Mutating a minibinder against a bacterial PAS domain-containing protein

The target is a bacterial PAS domain-containing protein.

Target sequence: MRQGPHDELPIDRLFEESSDPVYIIDPPRDRIVEANAAGCRMLEYTREELLATPISDIHPAELPQLQTFFDVALADGANWTIALSCRTKSGKFLPTELALYLLDTGKELYVVGLLRDRSEHRG

Starting binder sequence: SPSNYKVVIPPPHPLSLAALRATAKAIQRLLQRELDESGEIDNVTVIIRNAGDKEDVVFFLYQDGDRVRFREERRPRQ

The two are predicted to dock like this:
């Protein structure tokens, strides 16, 4: 079994780029605290940029709806919608499906976000 | 019971196995940061139930020394 930087970093990035976008969100701090490569690519941010960008800057046109959506997930343990769109860094509007799941680490409450592009590519 | 597990309720459509594993990896990285900062974490159990699947996918995330590790299992629905 061979192990090395190439096995862990470049191969993981290739597999991460084929994965669905995943985020971990700290709603009270208006921050994304983790994201995979697919999540960064979908929103057109680097990971460093995304973790430094308030969520309110990513969803400015839908912020009240997004805050309510987070509040339900925090209260009920989950929430789901197709009514929210994301604005990428370049300004492209993506119709999306967003599922939220409560994550309680014992120290903090977070929300896991699974984002799927609904552009259909056919139309 | 301890607050060291979560039940994940899937959306109306199934999530791919790649999405489930990406989720577990994201949680592992977050918990690793918490372990690095505080020296300890609570174990976390993530149960993912896709509509139409006969089994849940379960990720157990746990502390092993200074590392956060995880195991993946399939569990019949109860």
């Amino acid at each position: 079994m061979r192990q090395g930087p190439h096995d862990e970093l470049p191969i993981d990035r290739l597999f991460e780029e084929s994965s669905d976008p995943v985020y971990i969100i700290d709603p009270p701090r208006d921050r994304i605290v983790e994201a995979n490569a697919a999540g960064c690519r979908m929103l057109e941010y680097t990971r460093e940029e995304l973790l430094a960008t308030p969520i309110s800057d990513i969803h400015p046109a839908e912020l009240p709806q997004l805050q309510t959506f987070f509040d339900v997930a925090l209260a009920d343990g989950a929430n789901w919608t197709i009514a929210l769109s994301c604005r990428t860094k370049s300004g492209k509007f993506l119709p999306t499906e967003l599922a939220l799941y409560l994550l309680d680490t014992g120290k903090e409450l977070y929300v896991v976000g699974l984002l799927r592009d609904r552009s259909e590519h056919r139309g | 019971s301890p607050s060291n597990y979560k039940v994940v309720i899937p959306p109306p459509h199934p999530l791919s196995l790649a999405a489930l594993r990406a989720t577990a990896k994201a949680i592992q990285r977050l918990l690793q940061r918490e372990l690095d900062e505080s020296g300890e974490i609570d174990n976390v159990t993530v149960i993912i139930r896709n509509a139409g699947d006969k089994e849940d996918v379960v990720f157990f995330l746990y502390q092993d020394g200074d590392r956060v590790r995880f195991r993946e299992e399939r569990r019949p629905r109860q």

All structures here are computer models, and every effect on binding is predicted from them rather than measured.

The first step puts histidine in place of the binder's Glu34 and isoleucine in place of its Asp42, and the result is predicted to bind worse than the starting design, our baseline. Glu34, in the binder's first helix, hydrogen-bonds to the target's Thr105 and Tyr110. Histidine keeps the bond to Tyr110 and rests against that ring, but loses Thr105. Loop position 42 only grazes the target with either side chain, so the cost may lie at 34, though the pair cannot be separated.

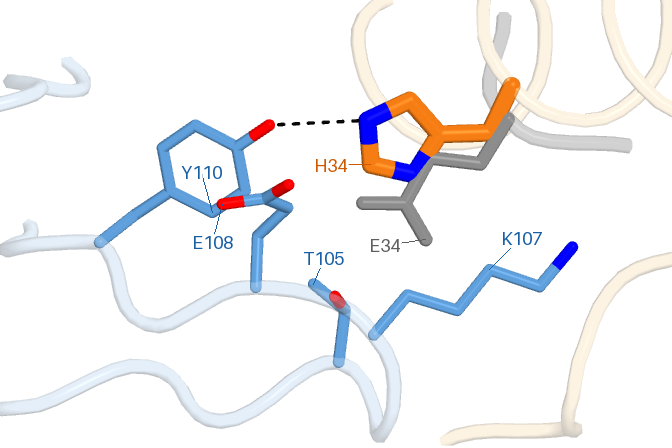
Histidine in place of Glu34 near the target's Thr105 and Tyr110, with the old side chain gray, the new one orange and target residues blue. In every panel, a dashed line is a polar contact in that particular model; only those that persist from model to model count as bonds in the text.

With asparagine in place of Leu30 and isoleucine in place of Leu31, both in that helix, the binder is predicted to bind far worse. Leu30 normally lies against the target's Ile24 and Tyr110, and Leu31 against its Thr105. The variant has no reliable bound position, so its contacts cannot be read. Plausibly, a small polar amide is a poor substitute for leucine on a hydrophobic patch.

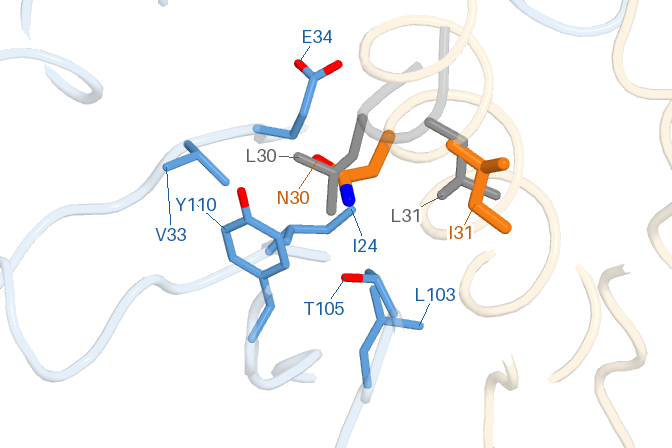
Asparagine in place of Leu30 and isoleucine in place of Leu31, near the target's Ile24, Thr105 and Tyr110.

Next come leucine in place of the binder's Ala19 and arginine in place of its Leu30. The modelled interaction gets much weaker, and again no dependable arrangement emerges. Arginine would bring a charge to the hydrophobic patch, while leucine might crowd the spot where Ala19 meets the target's Asp20.

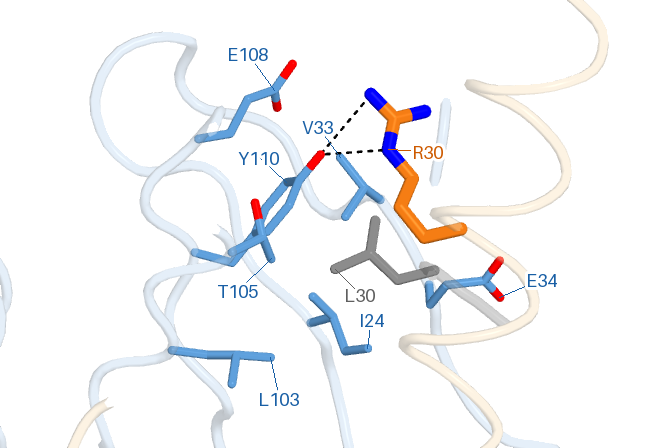
Arginine in place of Leu30, with the target's Ile24, Leu103 and Tyr110.

Asparagine in place of the binder's Leu30, now with lysine in place of Arg33, gives a far poorer predicted binder that cannot be placed with confidence. In the baseline, Arg33 hydrogen-bonds to the backbone of the target's Val33 and forms a salt bridge with the target's Glu34. Lysine keeps the charge but has fewer hydrogen-bond donors. Each Leu30 replacement has had a different companion and the same result, which points to the leucine without isolating it.

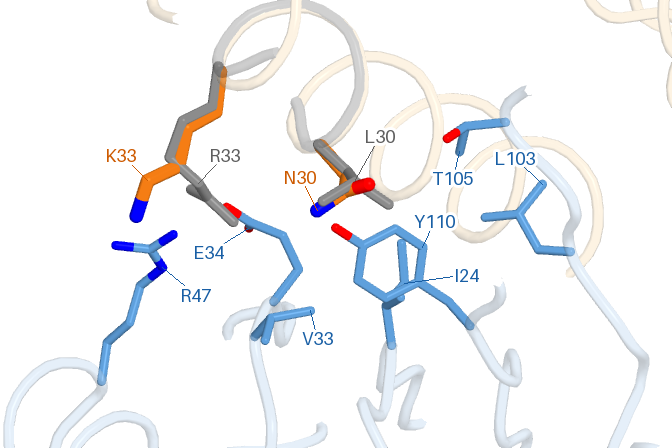
Asparagine in place of Leu30 and lysine in place of Arg33, laid onto the baseline's pose beside the target's Ile24, Val33, Glu34 and Tyr110.

The following step has isoleucine in place of the binder's Lys25 and aspartate in place of its Glu34, and the modelled interaction gets weaker. Lys25 has no lasting contact, whereas isoleucine reaches the target's Ile11, Leu14 and Phe15 as the binder shifts. The shorter aspartate keeps the hydrogen bond to the target's Tyr110 but loses Thr105, and the binder's Ser38 lets go of the target's Lys107. Added hydrophobic contact does not guarantee a gain. The starting design is still the baseline.

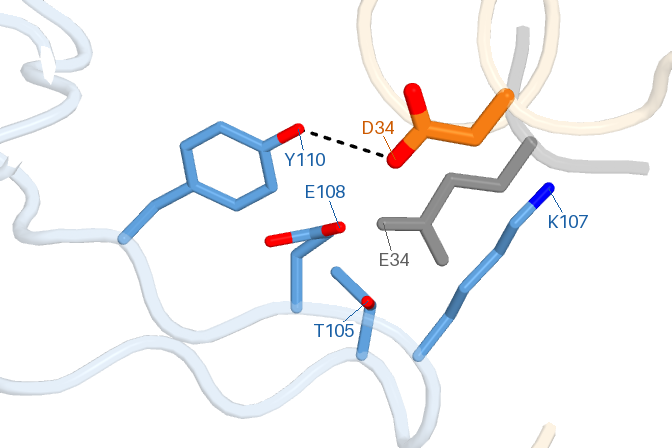
Aspartate in place of Glu34, near the target's Thr105, Lys107 and Tyr110.

A variant with leucine in place of Ala26 and leucine in place of the binder's Glu34 is predicted to bind better. Alanine touches only the target's Ile24, but Leu26 spreads over its Val22, Tyr23, Ile24, Glu34, Ala35 and Asn36, and the binder repositions. Leu34 gives up the glutamate's hydrogen bonds and just brushes the target's Tyr110, so those bonds are dispensable here. Filling spare room at 26 is the likely benefit. Both mutations enter the baseline.

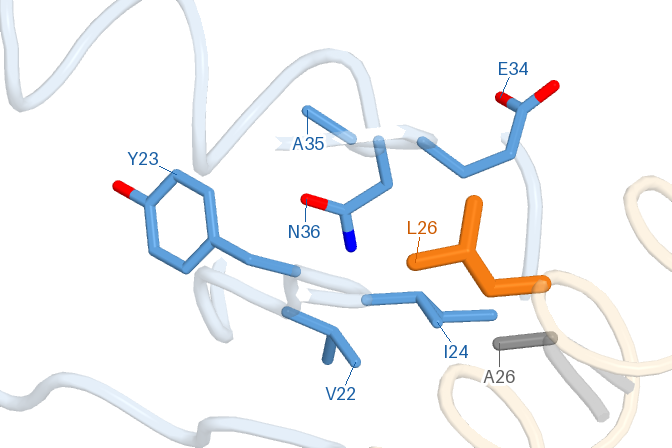
Leucine in place of Ala26, with the target's Val22, Tyr23, Ile24, Glu34, Ala35 and Asn36.

Lysine in place of the binder's His13 and serine in place of its Ala19 leave predicted binding about the same. In the loop before the helix, histidine's hydrogen bond to the target's Glu97 becomes a salt bridge, and lysine also lies against the target's Arg116. Serine adds hydrogen bonding to the target's Asp20. Such polar contacts may only repay the cost of displacing water. Neither mutation is kept.

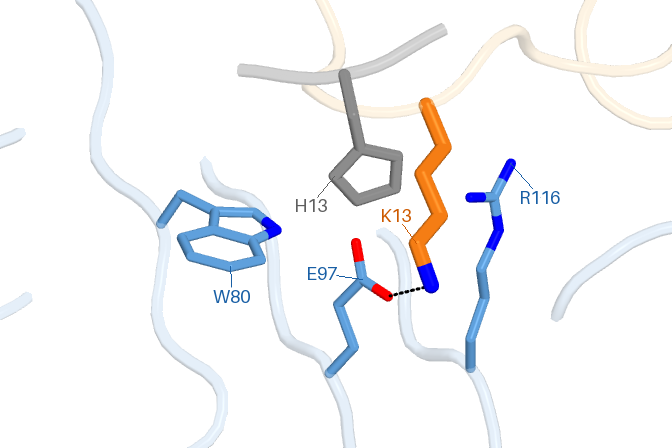
Lysine in place of His13, near the target's Glu97 and Arg116.

With alanine in place of the binder's Val7 and alanine in place of its Leu26, the design is a poorer predicted binder. Val7, on the first strand, sits against the target's Leu103, while alanine scarcely reaches Leu102. At 26, the broad footprint shrinks to the target's Phe15 and Ile24. This fits a need for bulk at 26, although the loss of valine may contribute.

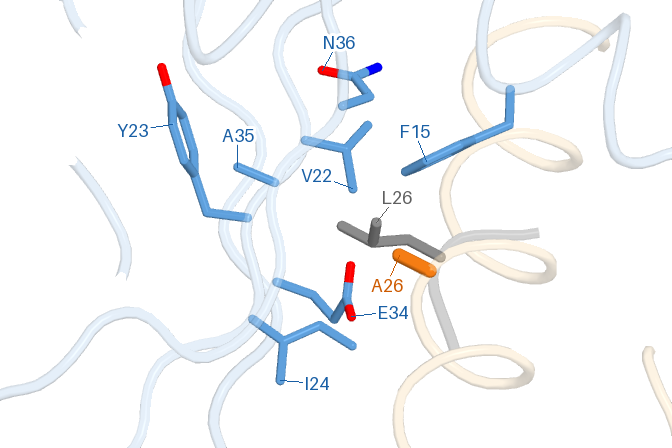
Alanine in place of Leu26, with the target's Phe15, Val22, Ile24 and Ala35.

Histidine in place of the binder's Asn4 and glutamine in place of its Leu20 make the modelled interaction much stronger. Neither the strand position nor the helix position holds a steady target contact, before or after, so direct contacts do not explain the gain. Elsewhere, the backbone of the binder's Pro10 gains a hydrogen bond to the target's Tyr101, Pro12 reaches Ala99, and His13 bonds to Arg116, while some helix contacts lapse. The mutations may change how the binder settles. Both join the baseline.

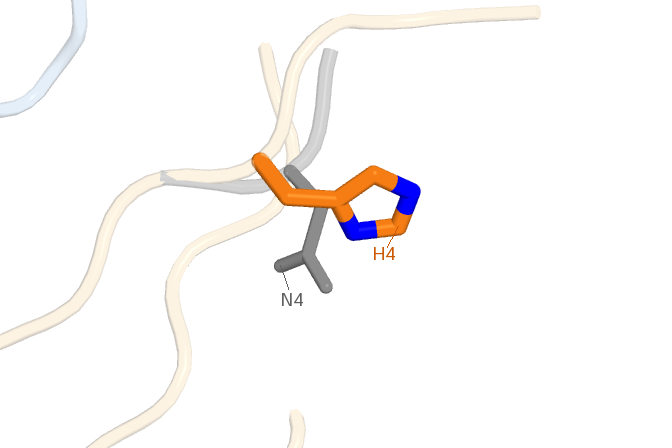
Histidine in place of Asn4, with no target residue close enough to be drawn.

Arginine in place of the binder's Lys25, together with isoleucine in place of its Val44, makes no real difference to predicted binding. Position 25 stays out of steady contact. On the second strand, isoleucine rests on the target's Leu103 and Thr105, which valine only skims. Both mutations are conservative, and the baseline stands.

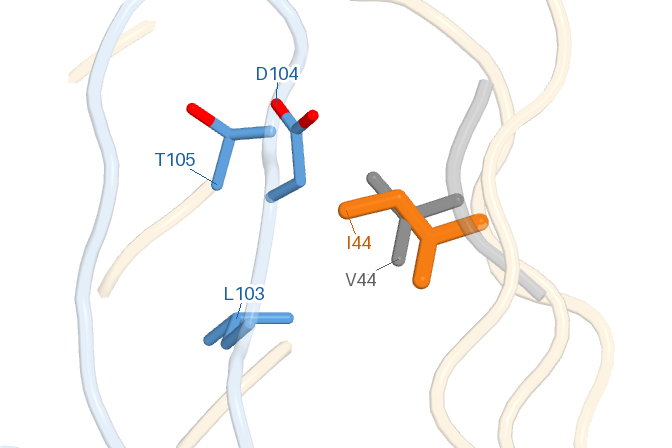
Isoleucine in place of Val44, beside the target's Leu103, Asp104 and Thr105.

The next step, with leucine in place of the binder's Tyr5 and glutamate in place of its Leu15, is predicted to bind far worse. The tyrosine covers the target's Asp104, Thr105 and Gly106, whereas leucine reaches only Asp104. In the loop, glutamate trades hydrophobic contact with the target's Leu114 for a salt bridge to Arg116. The newly acquired contacts of the binder's Pro10, Pro12 and His13 also vanish. The salt bridge apparently cannot make up for these losses.

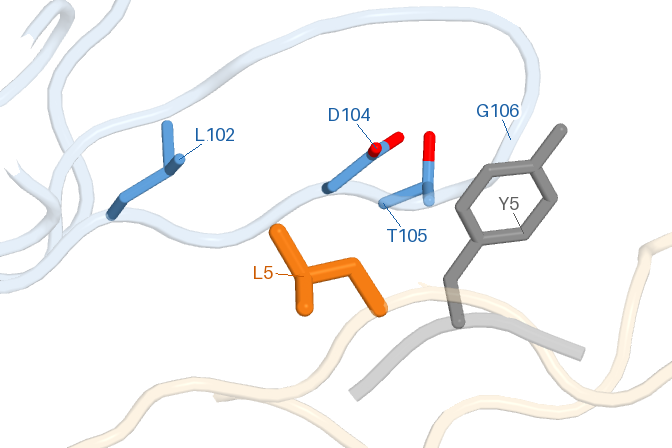
Leucine in place of Tyr5, near the target's Asp104, Thr105 and Gly106.

Phenylalanine in place of the binder's Thr23 and aspartate in place of its Ser38 weaken the modelled interaction. Threonine touches the target's Val22, and the larger ring extends to Val112 and Leu114. Aspartate adds a salt bridge to the target's Lys107. Both look attractive locally, but the binder's Leu15 loses Leu114, Ile27 loses Ile24, and His13 loses its bond to Arg116. The ring may be displacing neighbors that already fit.

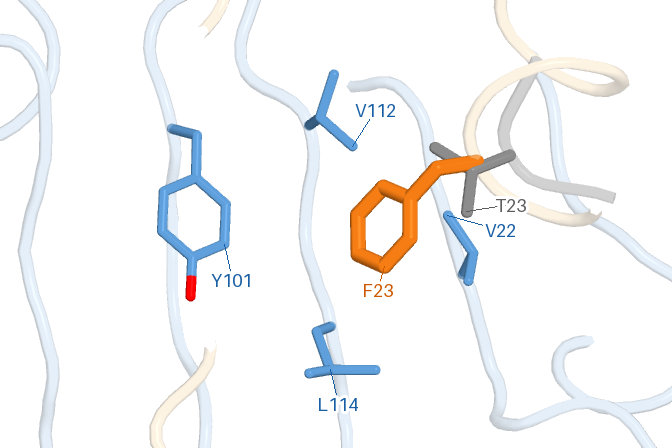
Phenylalanine in place of Thr23, with the target's Val22, Val112 and Leu114.

With lysine in place of the binder's Ile9 and phenylalanine in place of its Ala18, we get a much poorer predicted binder. Isoleucine lies on the target's Tyr101, while lysine finds no steady partner. Phenylalanine, early in the helix, presses on the target's Phe15, which alanine hardly meets. The binder moves, and its Tyr5 leaves the target's Asp104, Thr105 and Gly106. Either losing a hydrophobic anchor or adding bulk could have unseated the strand.

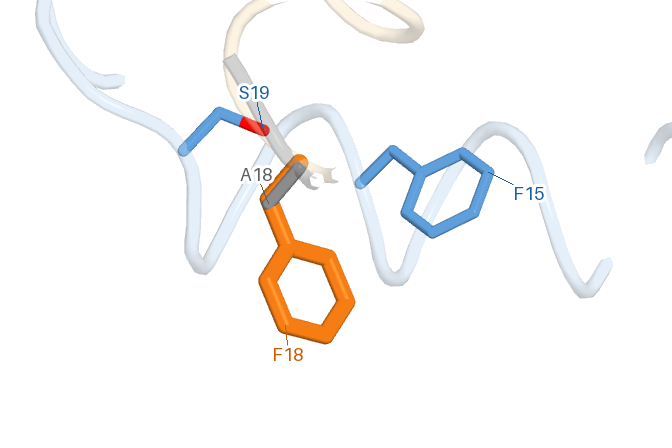
Phenylalanine in place of Ala18 near the target's Phe15 and Ser19, with the old binder laid onto the new pose.

Putting tryptophan in place of the binder's Pro12 and histidine in place of its Leu26 makes the modelled interaction far weaker. Tryptophan retains the target's Trp80 and Glu97 but loses Ala99, and it lacks proline's ability to stiffen a loop. His26 hydrogen-bonds to the target's Glu34 but abandons Val22 and Ile24. Alongside the alanine variants, this suggests that position 26 needs nonpolar character as well as size.

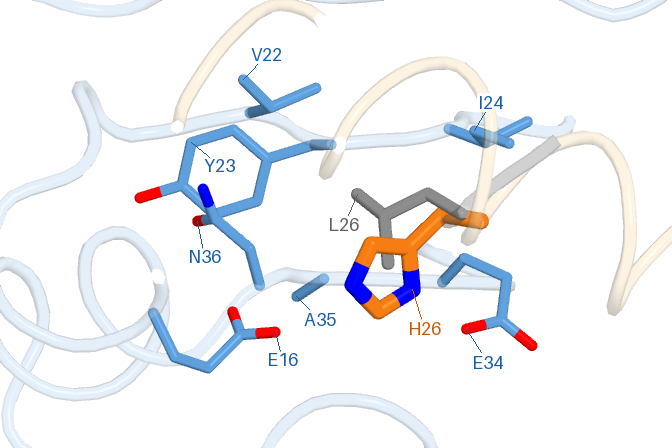
Histidine in place of Leu26, with the target's Val22, Ile24, Glu34, Ala35 and Asn36.

A design with arginine in place of Tyr5 and leucine in place of His13 is predicted to bind much worse. Of the tyrosine's partners on the target, arginine keeps only Gly106. Leucine still touches the target's Arg116, but its side chain cannot hydrogen-bond to Arg116 or Glu97. Leucine and arginine both cover less than tyrosine at 5, suggesting that a flat ring suits the site. Position 13, where lysine is tolerated, seems to want a polar group.

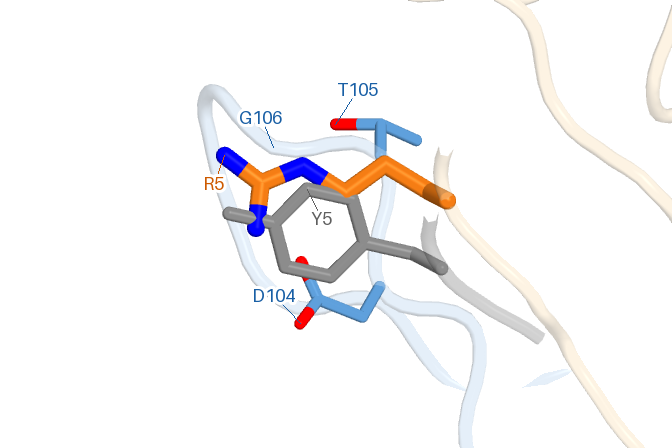
Arginine in place of Tyr5, beside the target's Asp104, Thr105 and Gly106.

Serine in place of the binder's Pro12 and tyrosine in place of its Ala18 yield a poorer predicted binder. Proline nestles against the target's Trp80, Glu97 and Ala99, while serine only grazes Glu97 and Arg116. Tyr18 makes no lasting contact. Both a larger and a smaller residue at 12 lose Ala99, consistent with a close fit for proline, although neither is tested alone.

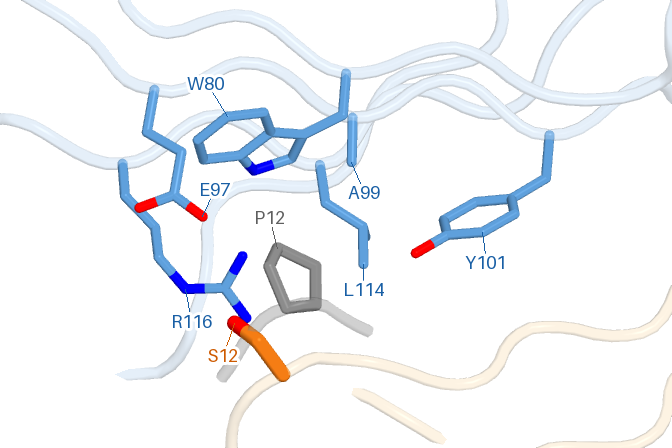
Serine in place of Pro12, with the target's Trp80, Glu97, Ala99 and Arg116.

The best design overall therefore carries histidine in place of Asn4, glutamine in place of Leu20, and leucine in place of both Ala26 and Glu34. It is predicted to bind far better than the start, with a confidently modelled interface.

Final binder sequence: SPSHYKVVIPPPHPLSLAAQRATAKLIQRLLQRLLDESGEIDNVTVIIRNAGDKEDVVFFLYQDGDRVRFREERRPRQ

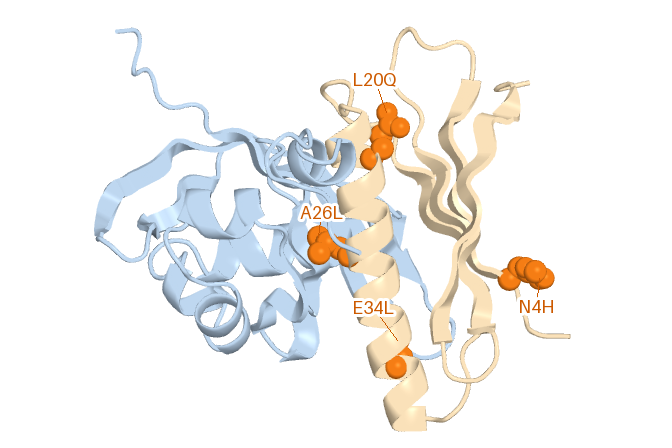
The whole final complex, with the target pale blue, the binder pale orange and the side chains that differ from the start as orange spheres.

The predictions favor a binder helix with leucine at 26 and 30, covering the target's Val22, Ile24 and Tyr110, flanked by Arg29 and Arg33 paired with the target's Glu34. On the binder's strand, they favor tyrosine at 5 over the target's Asp104 to Gly106, and hydrophobic residues at 7 and 9 against its Leu103 and Tyr101. In the loop, they favor proline at 12 by the target's Trp80, a polar partner for its Glu97 at 13, and leucine at 15 against its Leu114. His4 and Gln20 are favored as a pair, despite making no steady contact.

Since mutations always come in pairs, these individual preferences are inferences. The predictions argue against polar or charged replacements for the binder's hydrophobic anchors, large rings at 12, 18 or 23, and new salt bridges or hydrogen bonds gained at the expense of existing packing.